# A minibinder for a putative cytochrome c, mutation by mutation

Let's begin with a phenylalanine. It sits on a helix of our target, a putative cytochrome c from Acidocella, and side chains from three helices of our minibinder gather around it. Every structure and binding verdict here is computed, with no experiment behind it.

The target: MSFQKIASKTALLTLFSLAAFTPGQAACPSGGIYSSAQAQAGMSVYNDKCASCHNADMSGNSGPALAGPKFQAYLQFTKITASQLESFIATQMPADAPGSLTDTQYKDIFAYILSYNHYPAGTADMTNDGLSCLNMLPYPGKAQ

The starting binder: NKLSPEFLREQKKEMKEMKKLMRKNGGLPGPAAKKASPKQKKFARELFLQLQKRFAYLVDNMTPEQYAEFMADDD

Co-folded model of the target and the binder:
């Protein structure tokens, strides 16, 4: 069965097209800016490197909340972009060893954070250019 | 409740000052983001964490009306 045949019919029948949730429409990837596989890999790295300070449910502990109403409030007050937030994480975290992970691990972690906050996934892995396509607001997450 | 209007105005004022310092040091969108040194980015990270701690307290204690007013851009 050819991949083209399935993709063609799926595109006509997809009820939850990720394209409907993509911010902006210019030269950005169709659908979300991270893949579900990235988010899954990011969950493992997050639990290993981040959860001790931020909790497994991203509610915060010694580090701030990364999901939920407190995170939403921060996004709304600061207007921080997805690119800036990923760059902060990649250069400043973990707090005791800033910048110690690989670029791939940092993008995987950010993909997991985005997924946990209900930002839509796409089919391609996150790139720096893709980060500029995602608007963090309006915040899509419910209190998790 | 413990969140008087005067307290919220003072919190908003202080947090706006922290936001300005974050932007100046490359922690928010703006001209400094491209030029910020590692030391400036470290300072902006510290401000980011302080803002998050303040939001943790305020979100737990504000009514929806107080939240909406607090988040309104009035500068």
């Amino acid at each position: 069965m050819s991949f083209q045949k399935i993709a063609s019919k799926t595109a006509l029948l997809t009820l939850f097209s990720l394209a409907a949730f993509t911010p902006g429409q210019a030269a950005c990837p169709s659908g979300g800016i991270y893949s579900s596989a990235q988010a899954q890999a990011g969950m493992s790295v997050y639990n290993d490197k981040c959860a001790s300070c931020h909790n497994a449910d991203m509610s915060g502990n010694s580090g701030p909340a990364l999901a939920g109403p407190k995170f939403q409030a921060y996004l709304q007050f600061t207007k921080i972009t997805a690119s800036q937030l990923e760059s902060f994480i990649a250069t400043q975290m973990p707090a005791d060893a800033p910048g110690s992970l690989t670029d791939t691990q940092y993008k995987d972690i950010f993909a997991y954070i985005l997924s946990y906050n209900h930002y839509p996934a796409g089919t391609a892995d996150m790139t720096n250019d893709g980060l500029s396509c995602l608007n963090m607001l309006p915040y899509p997450g419910k209190a998790q | 409740n413990k969140l008087s209007p005067e307290f919220l105005r003072e919190q908003k004022k202080e947090m706006k000052e922290m936001k300005k310092l974050m932007r100046k040091n490359g922690g928010l969108p703006g001209p400094a983001a491209k030029k910020a040194s590692p030391k400036q980015k470290k300072f902006a990270r510290e401000l980011f964490l302080q803002l998050q701690k303040r939001f943790a307290y305020l979100v737990d204690n504000m009514t929806p009306e107080q939240y909406a007013e607090f988040m309104a851009d009035d500068d």

That phenylalanine is the target's Phe77, with Tyr74 a helical turn away. Each candidate carries mutations in the binder, and we compare it with the baseline, the best design so far.

## Isoleucine in place of Lys12

On the binder's first helix, Lys12 only grazes target Phe77. With isoleucine there, predicted affinity is retained, and the baseline stands. Ile12 finds no lasting contact, so it probably lies too far out to help.

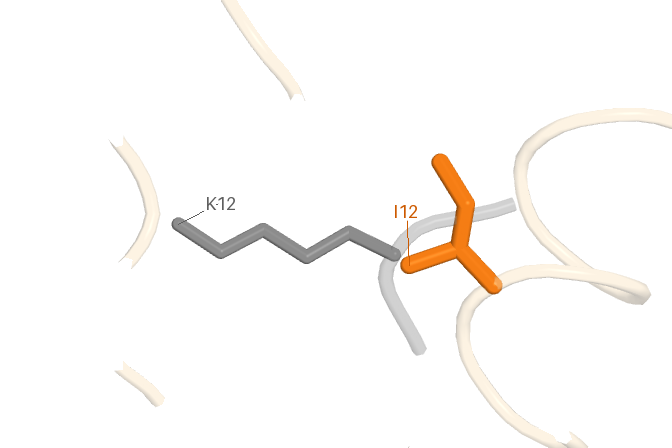
Isoleucine (orange) in place of Lys12 (gray), with no target residue (blue in other close-ups) near enough to draw. These views use one predicted model apiece and draw its polar contacts as dashes; the text counts only contacts that most of the models share.

## Methionine in place of Gln52, tyrosine in place of Phe55

On the third helix, Gln52 meets target Pro64 and Tyr74, while Phe55 covers target Ala73, Tyr74 and Phe77. Per the model, this pair probably impairs recognition. No reliable bound structure emerges. Burying tyrosine's hydroxyl could be costly, but either mutation may be responsible.

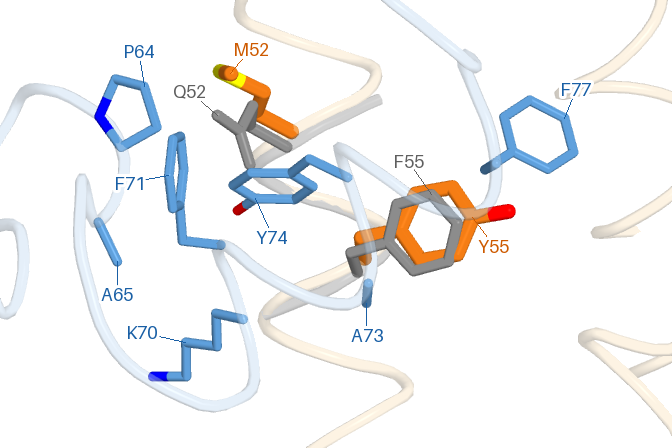
Methionine at 52 and tyrosine at 55, with target Pro64, Tyr74 and Phe77.

## Threonine in place of Ala56

Next along the helix, Ala56 rests against target Lys70. In this binder, threonine reduces predicted binding. Its placement is uncertain, but threonine branches close to the backbone, which may strain the helix.

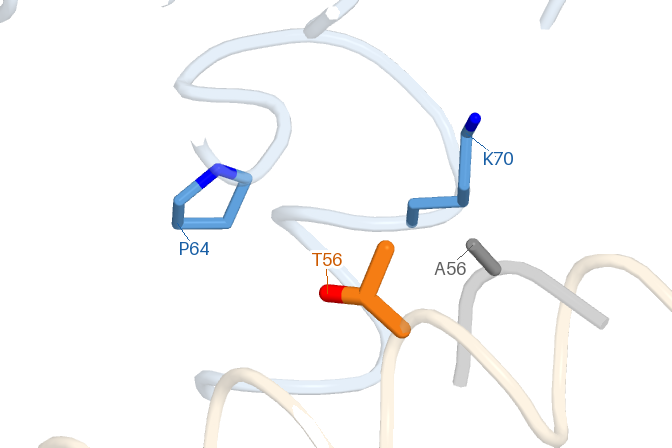
Threonine at 56, with target Pro64 and Lys70.

## Tyrosines in place of Met15 and Phe48

Met15, on the first helix, touches target Phe77; Phe48, on the third, touches target Tyr74 and Leu85. The modelled complex is likely looser than the baseline's. We have no dependable contacts, though either hydroxyl might be unwelcome against these nonpolar surfaces.

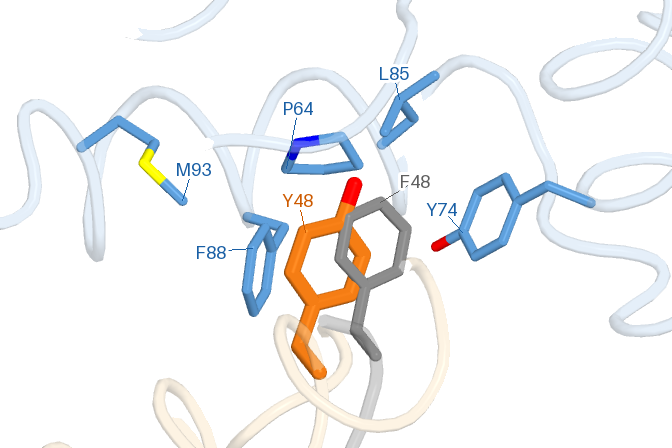
Tyrosine at 48, with target Tyr74, Leu85 and Phe88.

## Phenylalanine in place of Gln52

We return to Gln52, beside target Pro64 and Tyr74. With phenylalanine there, the predicted interaction is undisturbed. The ring keeps both partners, while elsewhere a hydrogen bond to target Gln84 appears and one to target Gln92 disappears. Extra hydrophobic surface alone seems to buy little.

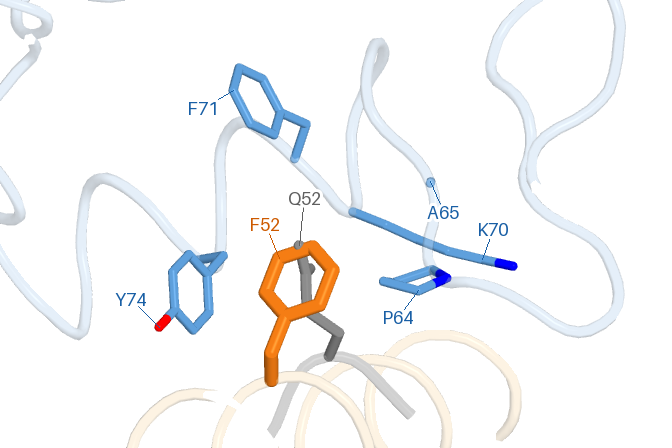
Phenylalanine at 52, with target Pro64, Phe71 and Tyr74.

## Phenylalanines in place of Leu28 and Gln52

The same mutation now comes with one in a loop, where Leu28 touches target Ile80 and hydrogen-bonds through its backbone to target Gln84. Predicted affinity stays at the baseline's level. Phe28 leans on Gln84 instead, and Phe52 keeps target Pro64 and Tyr74, suggesting an adaptable loop.

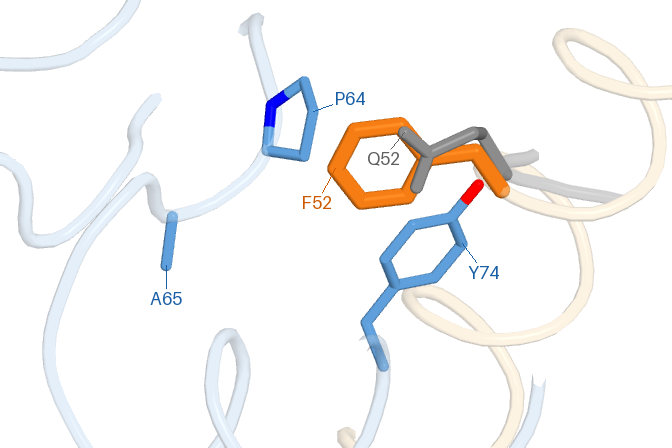
Phenylalanine at 52 near target Pro64 and Tyr74, with the old binder overlaid on the new pose.

## Glycine in place of Pro29, phenylalanine in place of Leu51

Pro29, in that loop, meets target Thr81 and Gln84; Leu51, on the third helix, meets target Tyr74 and Phe77. Per the model, recognition probably remains intact. Gly29 only brushes the target, while Phe51 keeps both aromatic partners and adds target Thr78. Gains and losses may cancel.

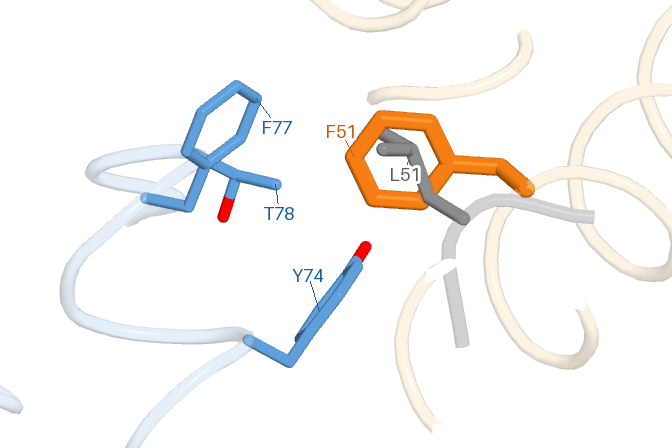
Phenylalanine at 51, with target Tyr74, Phe77 and Thr78.

## Serine in place of Leu28, leucine in place of Ala33

Leu28 contacts target Ile80 and Gln84, whereas Ala33, on the second helix, has no steady partner. In this binder, the pair does not alter predicted binding. Ser28 lets go of the target and Leu33 just reaches target Thr91, so Leu28's contacts look dispensable.

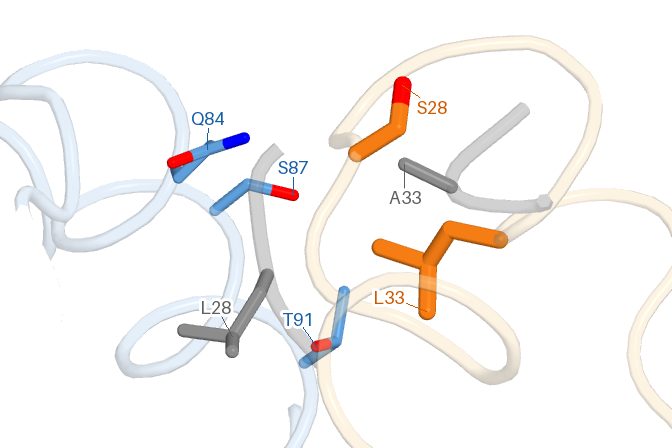
Serine at 28 and leucine at 33 near target Gln84, Ser87 and Thr91, with the old binder overlaid on the new pose.

## Tryptophans in place of Leu49 and Phe55

On the third helix, Leu49 skims target Met93, and Phe55 lies against target Ala73, Tyr74 and Phe77. This candidate's computed complex is likely looser than the baseline's. Its geometry is unresolved; one or both rings may be too bulky.

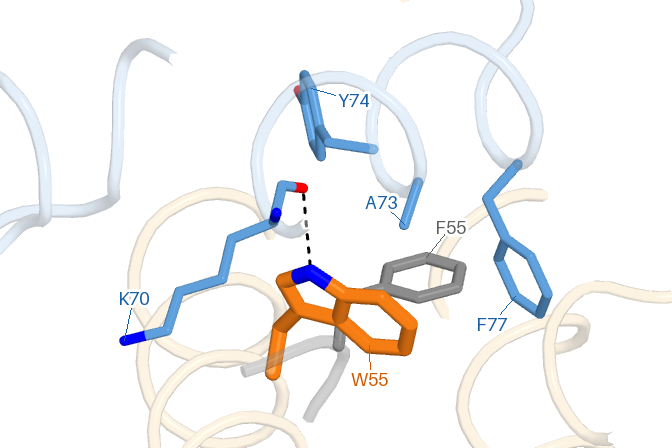
Tryptophan at 55, with target Ala73, Tyr74 and Phe77.

## Methionine in place of Phe48, glutamine in place of Ala56

Phe48 touches target Tyr74 and Leu85, and Ala56 touches target Lys70. These mutations leave the predicted interaction undisturbed. Met48 settles against target Tyr74, Ile80 and Phe88, while Gln56 brushes target Lys70 and the loop around Pro64. Position 48 apparently does not need a ring.

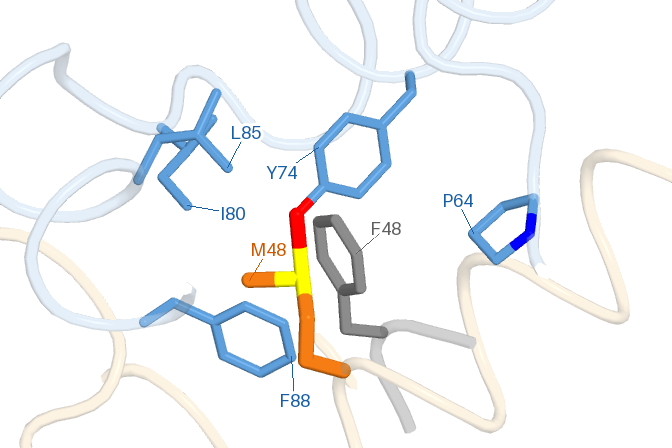
Methionine at 48, with target Tyr74, Ile80 and Phe88.

## Histidine in place of Gln52

Our baseline is still the starting binder, with Gln52 against target Pro64 and Tyr74. With histidine, predicted affinity improves, and this candidate becomes the baseline. His52 has the same partners, so they alone don't explain the gain. Perhaps a compact, polar ring fits against proline and tyrosine while tolerating nearby water.

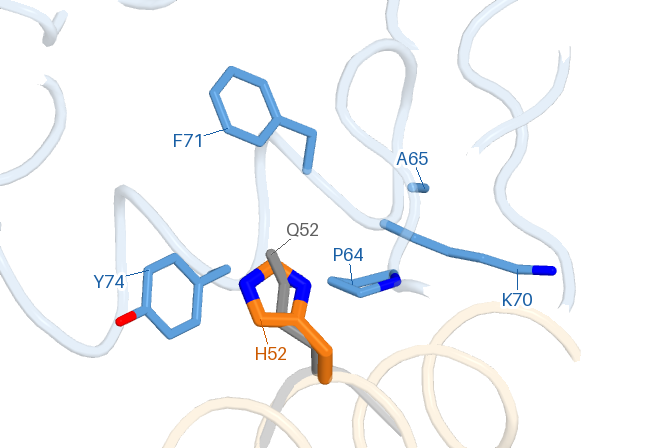
Histidine at 52, with target Pro64, Phe71 and Tyr74.

## Alanine in place of Pro29, leucine in place of Ala56

In this baseline, Pro29 touches target Gln84 and Ala56 touches target Lys70. Per the model, the pair probably impairs recognition severely, and no trustworthy arrangement results. Branched leucine may fit poorly where flexible glutamine is tolerated, but we cannot separate that from the loop mutation.

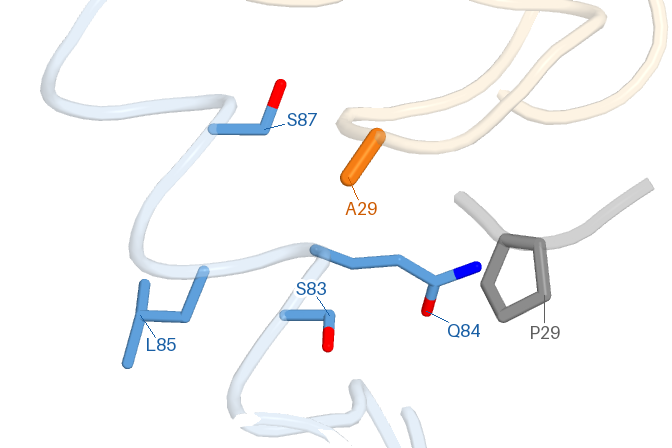
Alanine at 29 near target Gln84 and Ser87, with the candidate overlaid on the earlier design's pose.

## Alanine in place of Leu51

Leu51 now rests on target Tyr74. In this binder, alanine reduces predicted binding. The new contacts are uncertain, but a methyl group is probably too short to cover the aromatic surface that leucine and phenylalanine both reach.

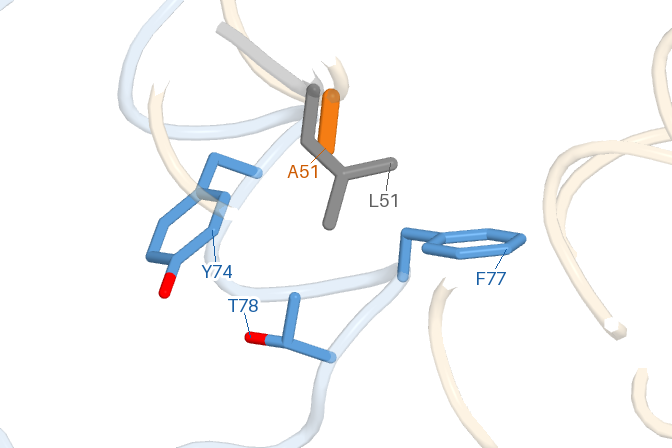
Alanine at 51, with target Tyr74, Phe77 and Thr78.

## Methionine in place of Leu49, asparagine in place of His52

Both outgoing residues touch target Pro64, and His52 also meets target Tyr74. The modelled complex is likely looser than the baseline's, with no clear bound position. Losing histidine's ring is a plausible cause, though this pair doesn't isolate it.

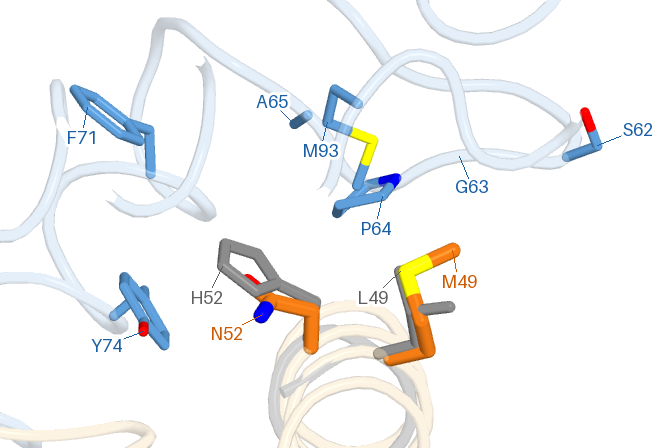
Methionine at 49 and asparagine at 52, with target Pro64, Tyr74 and Met93.

## Alanine in place of Arg45, serine in place of Leu49

Arg45, on the third helix, lies along target Phe88 and Gln92, hydrogen-bonding to Gln92 and the backbone of target Ala95. Leu49 touches target Pro64. Due to these mutations, the predicted interaction is undermined. The binder cannot be placed reliably; presumably the shorter side chains give up packing, hydrogen bonds or both.

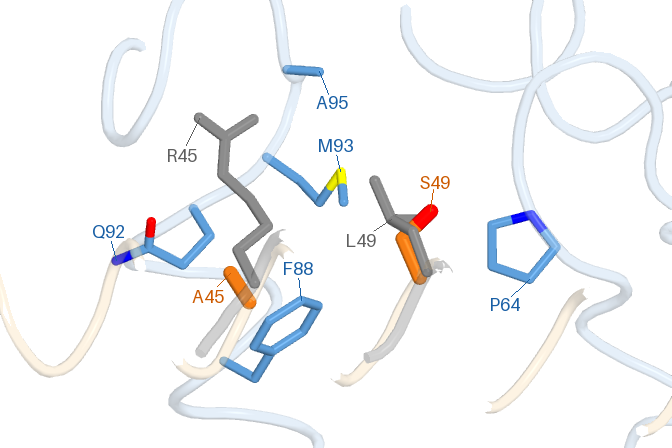
Alanine at 45 and serine at 49, with target Pro64, Phe88, Gln92 and Ala95.

## Glycine in place of Pro29, valine in place of Phe48

Pro29 contacts target Gln84, and Phe48 contacts target Tyr74 and Phe88. Predicted affinity improves greatly, and both mutations join the baseline.

Val48 keeps both aromatic partners, while Gly29 only skims the target. Binder Met22 now reaches target Tyr74, and the backbone of binder Gly30 hydrogen-bonds to target Ser87, although binder Arg45 leaves target Phe88. A smaller side chain and a freer loop may let the surfaces settle together. Glycine's earlier pairing is neutral, but neither mutation is tested alone, so the credit goes to the pair.

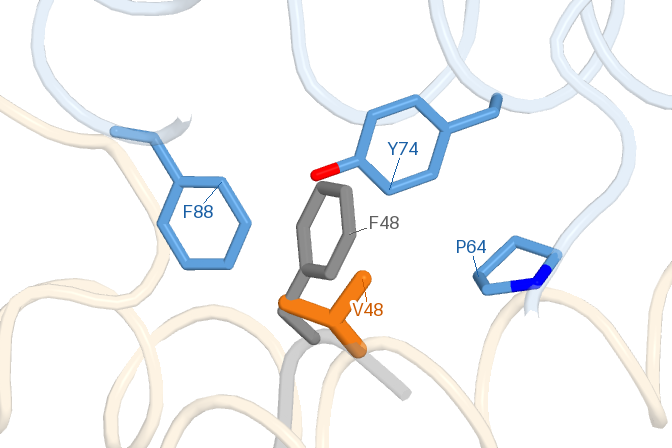
Valine at 48, with target Pro64, Tyr74 and Phe88.

## Methionine in place of Leu49, leucine in place of Phe55

Leu49 now touches target Gly63 and Pro64, and Phe55 covers target Ala73, Tyr74 and Phe77. Per the model, this pair probably enhances recognition, and we carry both forward.

Leu55 keeps phenylalanine's partners, Met49 merely grazes target Ser62, and binder Lys16 and Lys19 release target Phe77. Those losses don't explain an improvement. Leucine may fit the aromatic patch more comfortably, though methionine could also contribute.

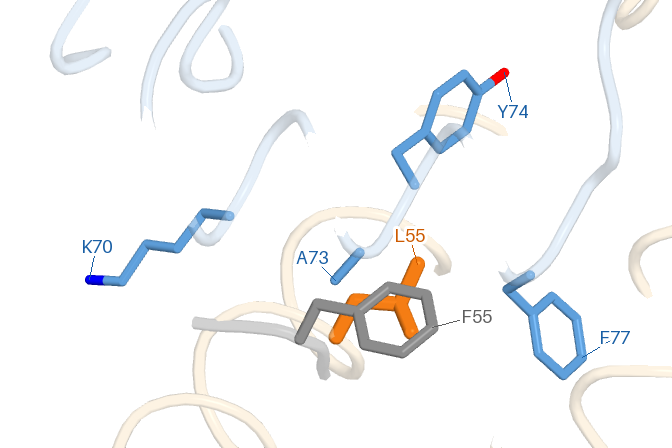
Leucine at 55, with target Ala73, Tyr74 and Phe77.

## What this target wants

Our best design carries Gly29, Val48, Met49, His52 and Leu55. Its interface is confidently modelled, and its predicted binding is far better than the starting binder's.

Its sequence: NKLSPEFLREQKKEMKEMKKLMRKNGGLGGPAAKKASPKQKKFARELVMQLHKRLAYLVDNMTPEQYAEFMADDD

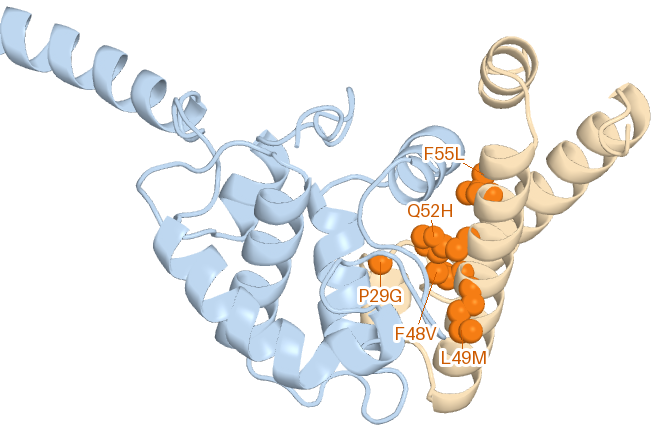
The final complex, with the target pale blue, the binder pale orange and the mutated side chains as orange spheres.

The predictions favor nonpolar cover for the target's aromatic residues. Binder Leu51 and Leu55 lie against target Tyr74 and Phe77, binder Met15, Phe70 and Met71 also surround Phe77, and binder Val48 meets target Phe88. Valine at 48 is favored together with glycine at 29, and leucine at 55 together with methionine at 49. Against target Pro64 and Tyr74, histidine at 52 is the only gain traced to a single mutation.

Polar contacts surround this core. Binder Arg45, Tyr67 and the Gly30 backbone hydrogen-bond to target Gln92, Gln76 and Ser87, respectively. Binder Asp60 and Asp73 form salt bridges with target Lys70 and Lys79, though no candidate tests them.

In the binder, the predictions argue against alanine at 51 and threonine at 56. Less directly, through paired mutations, they disfavor tyrosine at 48, larger rings at 55, leucine at 56, methionine or asparagine at 52, and shortening 45 and 49 together. What they favor is a core of moderately sized hydrophobic side chains, with a compact polar ring beside it.